An exposed protein surface that mixes charged side chains, hydrophobic groups and backbone amides poses a chemical problem: a binder must compensate for the water it displaces from each. Here that surface belonged to a cyclophilin-like domain-containing protein from Microbacterium, and the binder was a nanobody. All structures and binding effects were predicted by computation, and none was measured.

Target sequence: MVTLMLDSGHLEIVLSGAEKALAFRKRNVTLDRAAISRVQLTDDPWTWLRGVRSPGTFIPATLAIGTWRYAGGKDFAVIRKNRPGVVIDLEGDAEFQRLVLGTRHGEALVRALRVDAGDDPTDVVELASS

Starting nanobody: EVQVVESGGGLVQPGGSLRLSCAASGFSSSWEVNSYGWYRQAPGNQHERVAIINIGGKTTYPDSVKGRFTISRDNAKNTGYLQMNSLKSEDTAVYYCATQLIDSNYNLERYWGQGTQVTVSS

Computed backbone of the complex, before any changes:
């Protein structure tokens, strides 16, 4: 399960070394928190995938991690089995237009977005419990 | 239907001041405004973000307006404000308000107003 780190300006999706390899990425995914246009919780993140994998790892019903491309842009996904998740939409200038993340911490993310985070990145679970 | 309505734009001389308002309405009490953002666009340019205020009151400004513009919010009225002082001709643009709303079911959505014209001219 990915770790979500929030500071006053950014949301960072922290990938393990294995997850970076499976996603064909060297770095975490970082978002401008003010550019988030929609956040929605979902019981089935798989239904939110759109487009075609390019690049990434896809094992049906088991794992989707990496980039999905379509005519309007590209999305980033980290989906495992039957975990619930969160869908994050961003403005069109962002690297990704949508993130589809399998996590049980979607409520914690939204609660954390309601607080003034400091300059030090902090796990959304810790921010939500304050 | 959620509405975001800007007001307070107009024609002003260089060195003058304007106060823009951004009123958010048309949502049930399960929703609240998380953040207000002010953006501007002059003809031929991309949108430029000029101010953000988060729910706890933390503000962010680019260097182009820092010290001249002040964003604030009145949570009881669901209204954000942009105080613009020491206006310059370069500040001439359509100013847009964007609001992020969050509900008790942990949805977040951002809504844009239609914009208000600010013209700084001698």
């Amino acid at each position: 399960m990915v770790t979500l780190m929030l500071d006053s300006g950014h949301l960072e999706i922290v990938l393990s070394g294995a997850e970076k390899a499976l996603a064909f990425r060297k770095r975490n995914v970082t978002l401008d928190r003010a550019a988030i246009s929609r956040v929605q919780l979902t019981d089935d993140p798989w239904t939110w995938l759109r487009g075609v994998r390019s690049p990434g790892t896809f094992i049906p019903a088991t794992l989707a991690i990496g980039t999905w491309r379509y005519a309007g842009g590209k999305d980033f996904a980290v989906i495992r089995k039957n975990r619930p998740g969160v869908v994050i939409d961003l403005e069109g200038d962002a690297e990704f237009q949508r993130l589809v993340l399998g996590t049980r911490h979607g409520e914690a993310l939204v609660r954390a977005l309601r607080v003034d985070a400091g300059d030090d990145p902090t796990d959304v679970v810790e921010l939500a419990s304050s | 239907e959620v509405q975001v309505v800007e007001s307070g734009g107009g024609l002003v001389q260089p060195g003058g001041s304007l106060r823009l308002s951004c009123a958010a309405s048309g949502f049930s009490s399960s929703w609240e405004v998380n953040s207000y953002g002010w953006y501007r666009q002059a003809p031929g340019n991309q949108h430029e973000r000029v101010a953000i205020i988060n729910i706890g009151g933390k503000t962010t400004y680019p260097d182009s307006v820092k010290g001249r513009f002040t964003i604030s919010r009145d949570n009881a009225k669901n209204t954000g404000y942009l105080q613009m002082n020491s206006l310059k001709s370069e500040d001439t643009a359509v100013y847009y308000c964007a609001t992020q709303l969050i509900d008790s079911n942990y949805n977040l959505e951002r809504y844009w107003g239609q914009g208000t014209q600010v013209t700084v001219s001698s």

Numbering ran sequentially along each chain, without an antibody scheme. The nanobody's CDR3 loop met the target strand around Val39 and the helix spanning Glu107 to Arg114, while CDR1 and CDR2 lay near that helix's end. Every swap was made in the binder, on the best design so far, called the current lead.

The first mutant, Asp103→Ser + Asn107→Ile, altered CDR3, where Asp103 had no steady partner and Asn107 grazed target Val39, Gln40 and Leu41. It was predicted to bind more tightly and became the current lead. Ser103 brushed target Arg114, Ile107 brushed target Val39 and Val110, and binder Leu108 gained packing against target Ile36. Reduced polarity may have helped seat the loop, although neither swap was isolated.

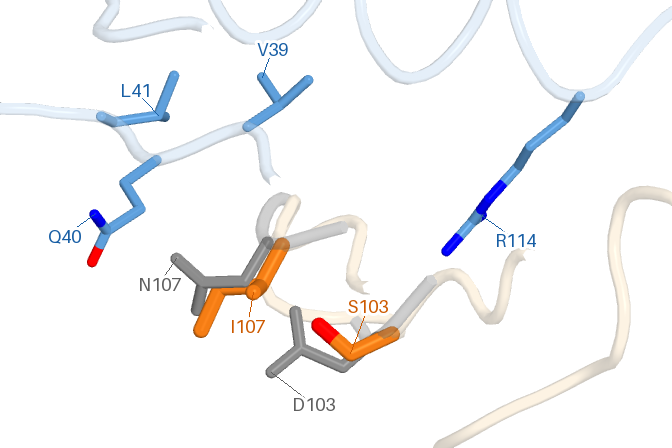
Asp103→Ser + Asn107→Ile with target Val39, Gln40, Leu41 and Arg114, showing old side chains in gray, new ones in orange and target residues in blue. The close-ups each come from a single predicted structure, whose polar contacts are dashed; only those that persist from model to model count as bonds in the text.

Tyr106→Val removed a CDR3 ring that lay against target Leu41, Glu107, Val110 and Arg111 and hydrogen-bonded to that arginine. The swap was computed to be strongly unfavorable, and no reliable complex emerged. Valine was probably too short to span this patch between strand and helix.

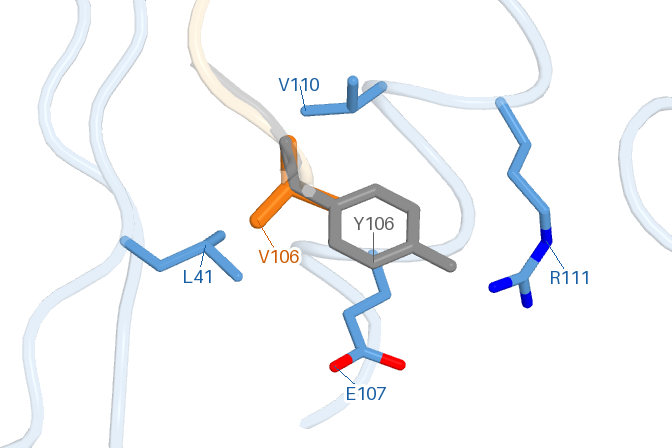
Tyr106→Val with target Leu41, Glu107, Val110 and Arg111.

In Gly57→Ala + Leu108→Asp, the CDR2 glycine had no lasting contact, whereas the CDR3 leucine rested on target Ile36, Arg38 and Val39 and shared a backbone hydrogen bond with that valine. This mutant was far less likely to bind, by the model, and could not be placed with confidence. Burying a carboxylate among hydrophobic groups was a plausible cause, but the alanine may have contributed.

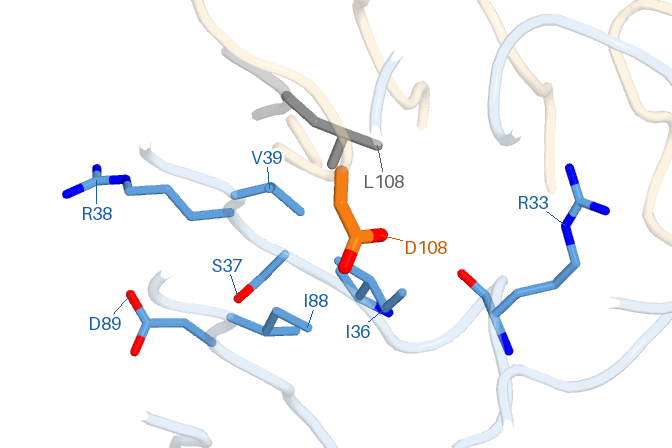
Leu108→Asp, laid onto the earlier design's pose, with target Arg33, Ile36, Ser37, Arg38, Val39, Ile88 and Asp89.

Ile102→Leu + Ile107→Leu changed the branching of two CDR3 residues, the first packed against target Val110 and Arg114, the second just reaching target Val39 and Val110. The mutant was predicted to bind more weakly. Leu102 met target Leu113 and Arg114, and Leu107 met target Arg38 and Gln40. Both had left Val110, suggesting that shape mattered as well as hydrophobicity.

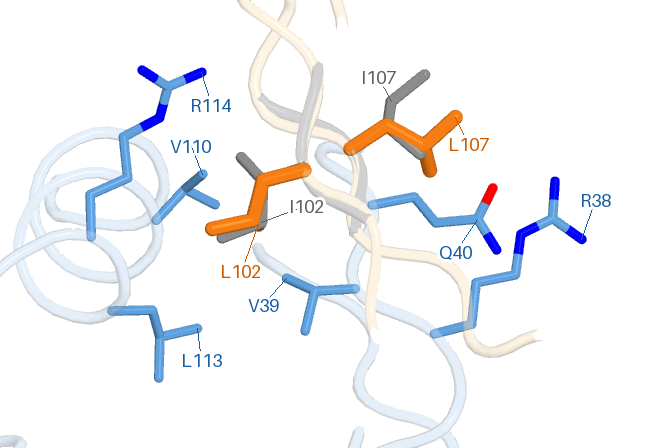
Ile102→Leu + Ile107→Leu with target Arg38, Val39, Gln40, Val110, Leu113 and Arg114.

Also in CDR3, Ser103→Glu + Glu109→Asp replaced a serine that skimmed target Arg114 and a glutamate salt-bridged to target Arg38. The pair was computed to be highly unfavorable, leaving no dependable structure. The shorter aspartate may have missed Arg38, or the added charge may have disturbed the loop.

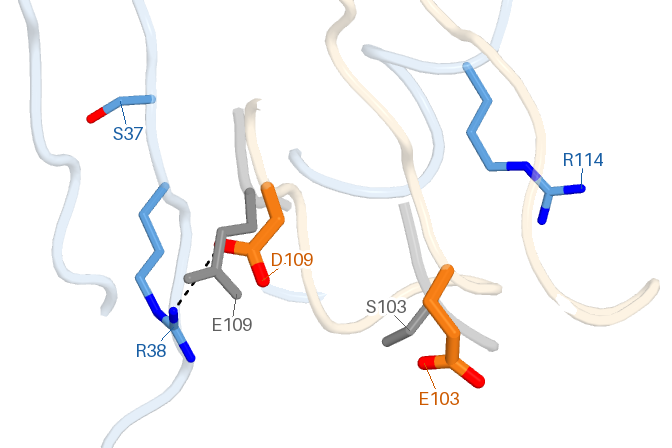
Ser103→Glu + Glu109→Asp with target Ser37, Arg38 and Arg114.

Gln100→Glu put an acid in place of a CDR3 amide that hydrogen-bonded to the backbone of target Arg33 and Ile36. Predicted binding was essentially unchanged, and the current lead was kept. Glu100 traded those bonds for a salt bridge to Arg33, while packing elsewhere was both gained and lost. These effects apparently cancelled.

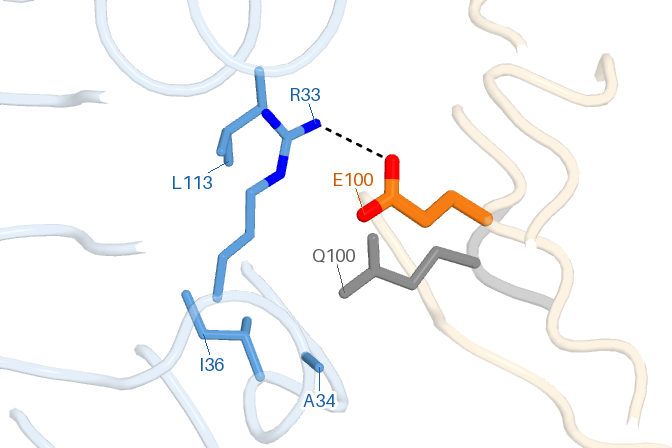
Gln100→Glu with target Arg33, Ala34, Ile36 and Leu113.

Gly56→His added a ring where CDR2 lightly touched target Asp116. By the model, the mutant was much less likely to bind, and its placement was uncertain. Histidine may have lacked room, or the loop may have needed a backbone conformation peculiar to glycine.

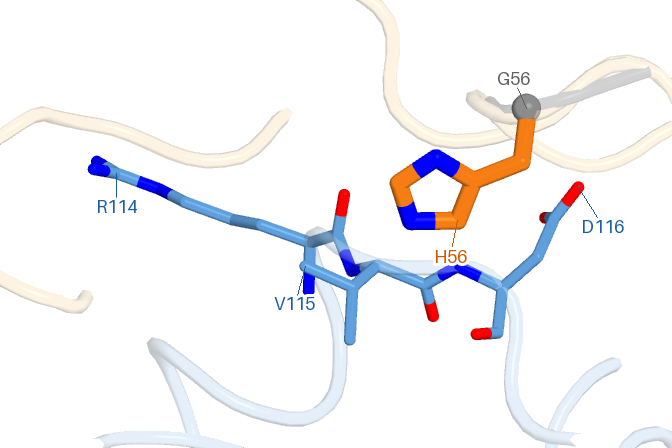
Gly56→His, laid onto the earlier design's pose, with target Arg114, Val115 and Asp116.

Trp31→Tyr + Arg110→Lys involved a CDR1 tryptophan without steady target contact and a well-connected CDR3 arginine. The arginine hydrogen-bonded to the backbone of target Ala34 and Ser37, lay against Ala35, Ser37 and Glu91, and formed a salt bridge with Glu91. Weaker binding was predicted. Tyr31 found no partner and Lys110 kept everything except the Ala35 packing, so the contacts offered little explanation.

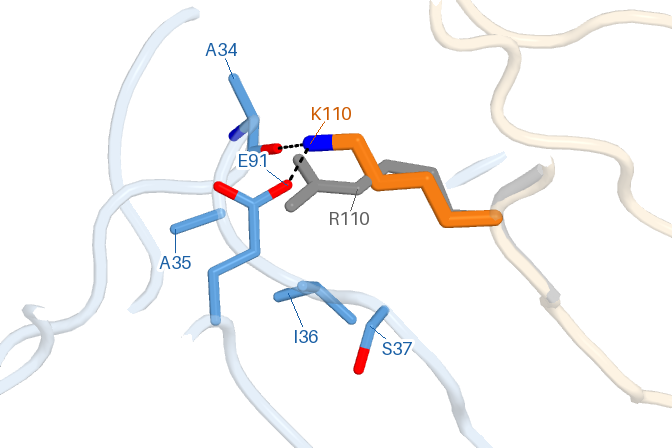
Arg110→Lys with target Ala34, Ala35, Ile36, Ser37 and Glu91.

Asn34→Tyr + Tyr106→Trp enlarged both a CDR1 asparagine, hydrogen-bonded to the backbone of target Leu113, and the tyrosine lying between target Leu41 and the helix. The combination was computed to be very unfavorable and gave no trustworthy pose. Either larger ring could have crowded the interface.

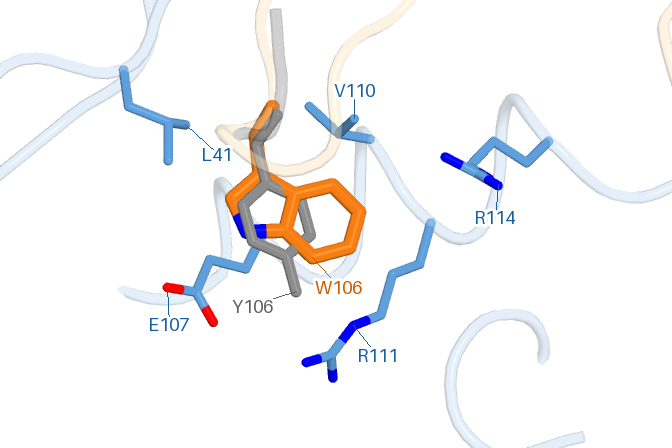
Tyr106→Trp with target Leu41, Glu107, Val110, Arg111 and Arg114.

Asn34→Tyr alone replaced the amide bonded to target Leu113. This mutant was predicted to bind far more weakly, again without a credible complex. A ring probably could not fit where the small amide reached the target backbone. Because this swap sufficed for a large loss, the effect of tryptophan at binder position 106 remained unknown.

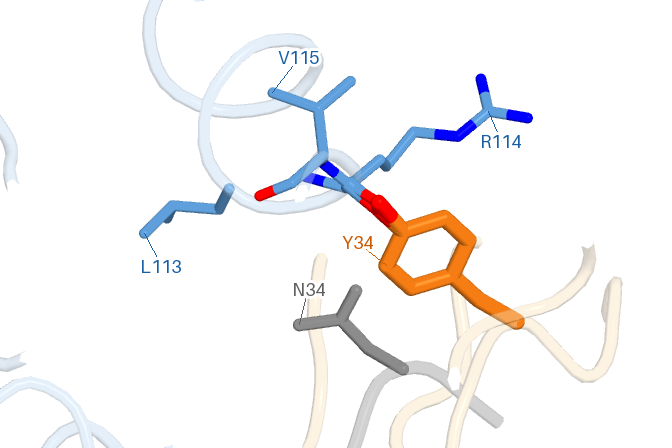
Asn34→Tyr with target Leu113, Arg114 and Val115.

Glu32→Gln + Tyr106→Val neutralized the CDR1 salt-bridge partner of target Arg114 and removed the ring beside target Val110 and Arg111. The model rated binding far less likely and settled on no clear arrangement. The valine had done as much alone, so little could be inferred about glutamine.

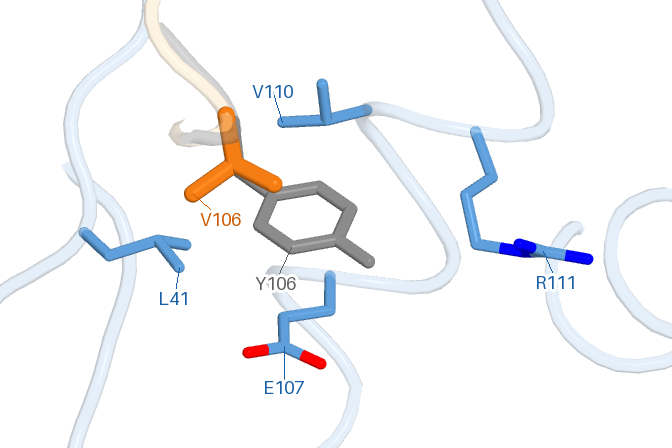
Tyr106→Val with target Leu41, Glu107, Val110 and Arg111.

Glu32→Asp shortened the acid paired with target Arg114 while preserving its charge. The swap was computed to be unfavorable. The salt bridge nevertheless survived, and binder Gln100 gained packing against target Ala34. These contacts did not explain the loss, although the shorter reach may have strained the pairing.

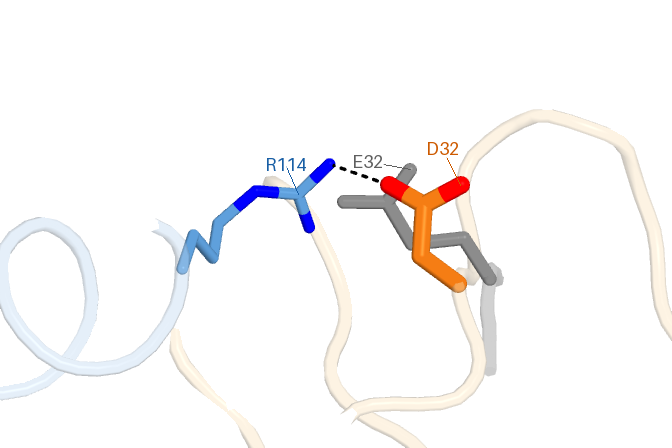
Glu32→Asp with target Arg114.

Arg110→Lys, on its own, changed the residue linking target Ala34, Ala35, Ser37 and Glu91. The mutant was predicted to bind much more tightly and became the current lead. Lys110 lost the Ala35 packing but retained both backbone hydrogen bonds and the salt bridge, and binder framework Trp112 now pressed against target Glu91. The slimmer cation may have made room for that ring. By comparison, Trp31→Tyr appeared responsible for the earlier pair's loss, perhaps because tryptophan supported the shape of CDR1.

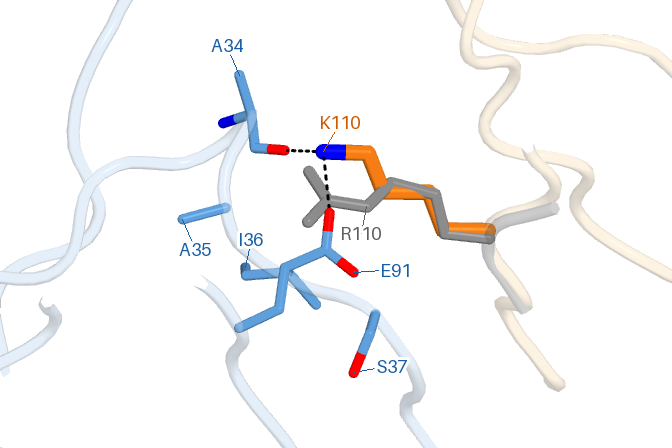
Arg110→Lys with target Ala34, Ala35, Ile36, Ser37 and Glu91.

Leu108→Trp enlarged the residue that sat against target Ile36 and Val39 and paired with the latter's backbone. It was computed to be strongly unfavorable, with no well-defined binding geometry. The indole was probably too bulky to preserve that pairing. Together with the aspartate mutant, this suggested a site suited to a medium-sized hydrophobic group.

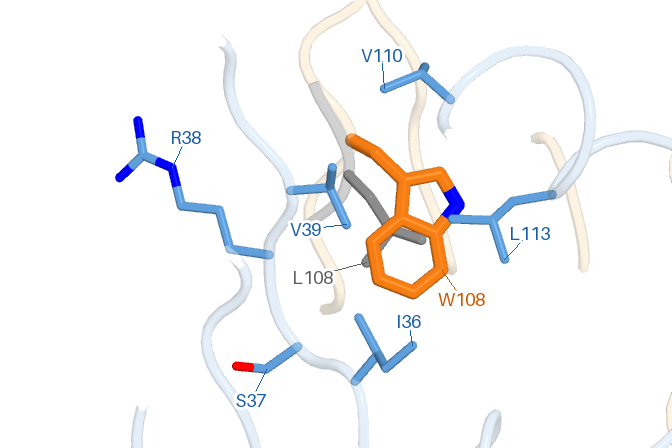
Leu108→Trp with target Ile36, Ser37, Arg38, Val39, Val110 and Leu113.

Gly57→Ala + Ile102→Leu altered a glycine that grazed target Asp116 in the current lead and an isoleucine resting on target Leu113 and Arg114. Much weaker binding was predicted. Ala57 lost its light contact, Leu102 kept both partners, and binder Ser103 and Leu108 gained contacts with target Arg114 and Arg38, respectively. These changes did not account for so large a drop. Each swap had appeared in another unfavorable pair, but neither was tested alone.

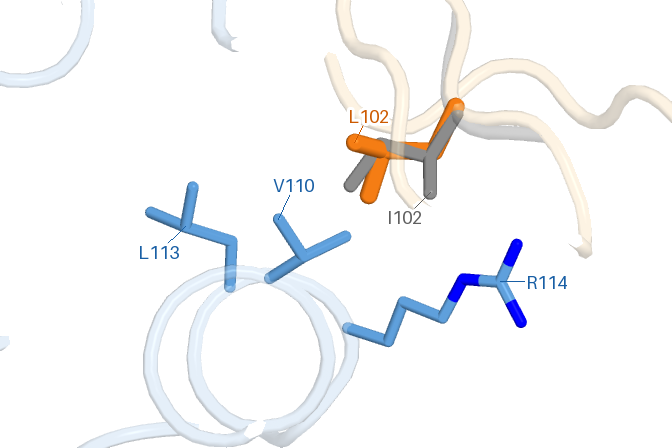
Ile102→Leu with target Val110, Leu113 and Arg114.

The best design overall carried Asp103→Ser + Asn107→Ile + Arg110→Lys. It had a confidently modelled interface and was predicted to bind far more tightly than the starting nanobody.

Final sequence: EVQVVESGGGLVQPGGSLRLSCAASGFSSSWEVNSYGWYRQAPGNQHERVAIINIGGKTTYPDSVKGRFTISRDNAKNTGYLQMNSLKSEDTAVYYCATQLISSNYILEKYWGQGTQVTVSS

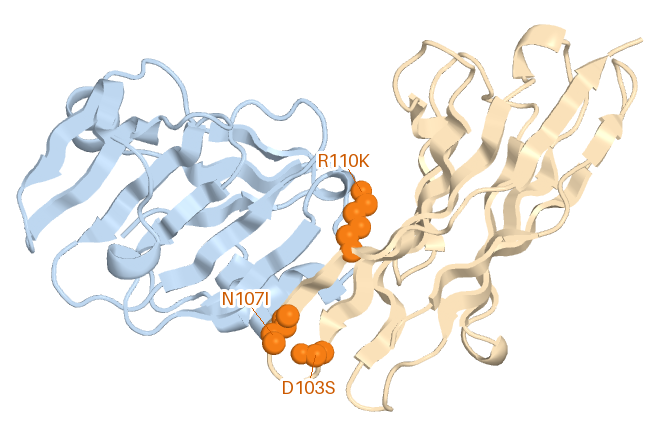
The final complex, with the target pale blue, the binder pale orange and side chains differing from the start as orange spheres.

The predictions favored a CDR3 that paired its backbone with target Ser37 and Val39 and covered the neighboring hydrophobic surface. On the binder, this meant an aromatic tyrosine at 106, a medium-sized leucine at 108 and lysine at 110, facing target Glu91. Paired swaps gave less direct support to binder Ile102, Ser103, Ile107 and Glu109, while position 100 accepted glutamine or glutamate. In CDR1, the model preferred a small amide at 34 for the backbone of target Leu113, the longer acid at 32 for target Arg114, and probably tryptophan at 31. It disfavored shrinking binder Tyr106 and adding bulk at Asn34, Gly56 or Leu108, and, less certainly, placing a charge at 108 or replacing Gly57.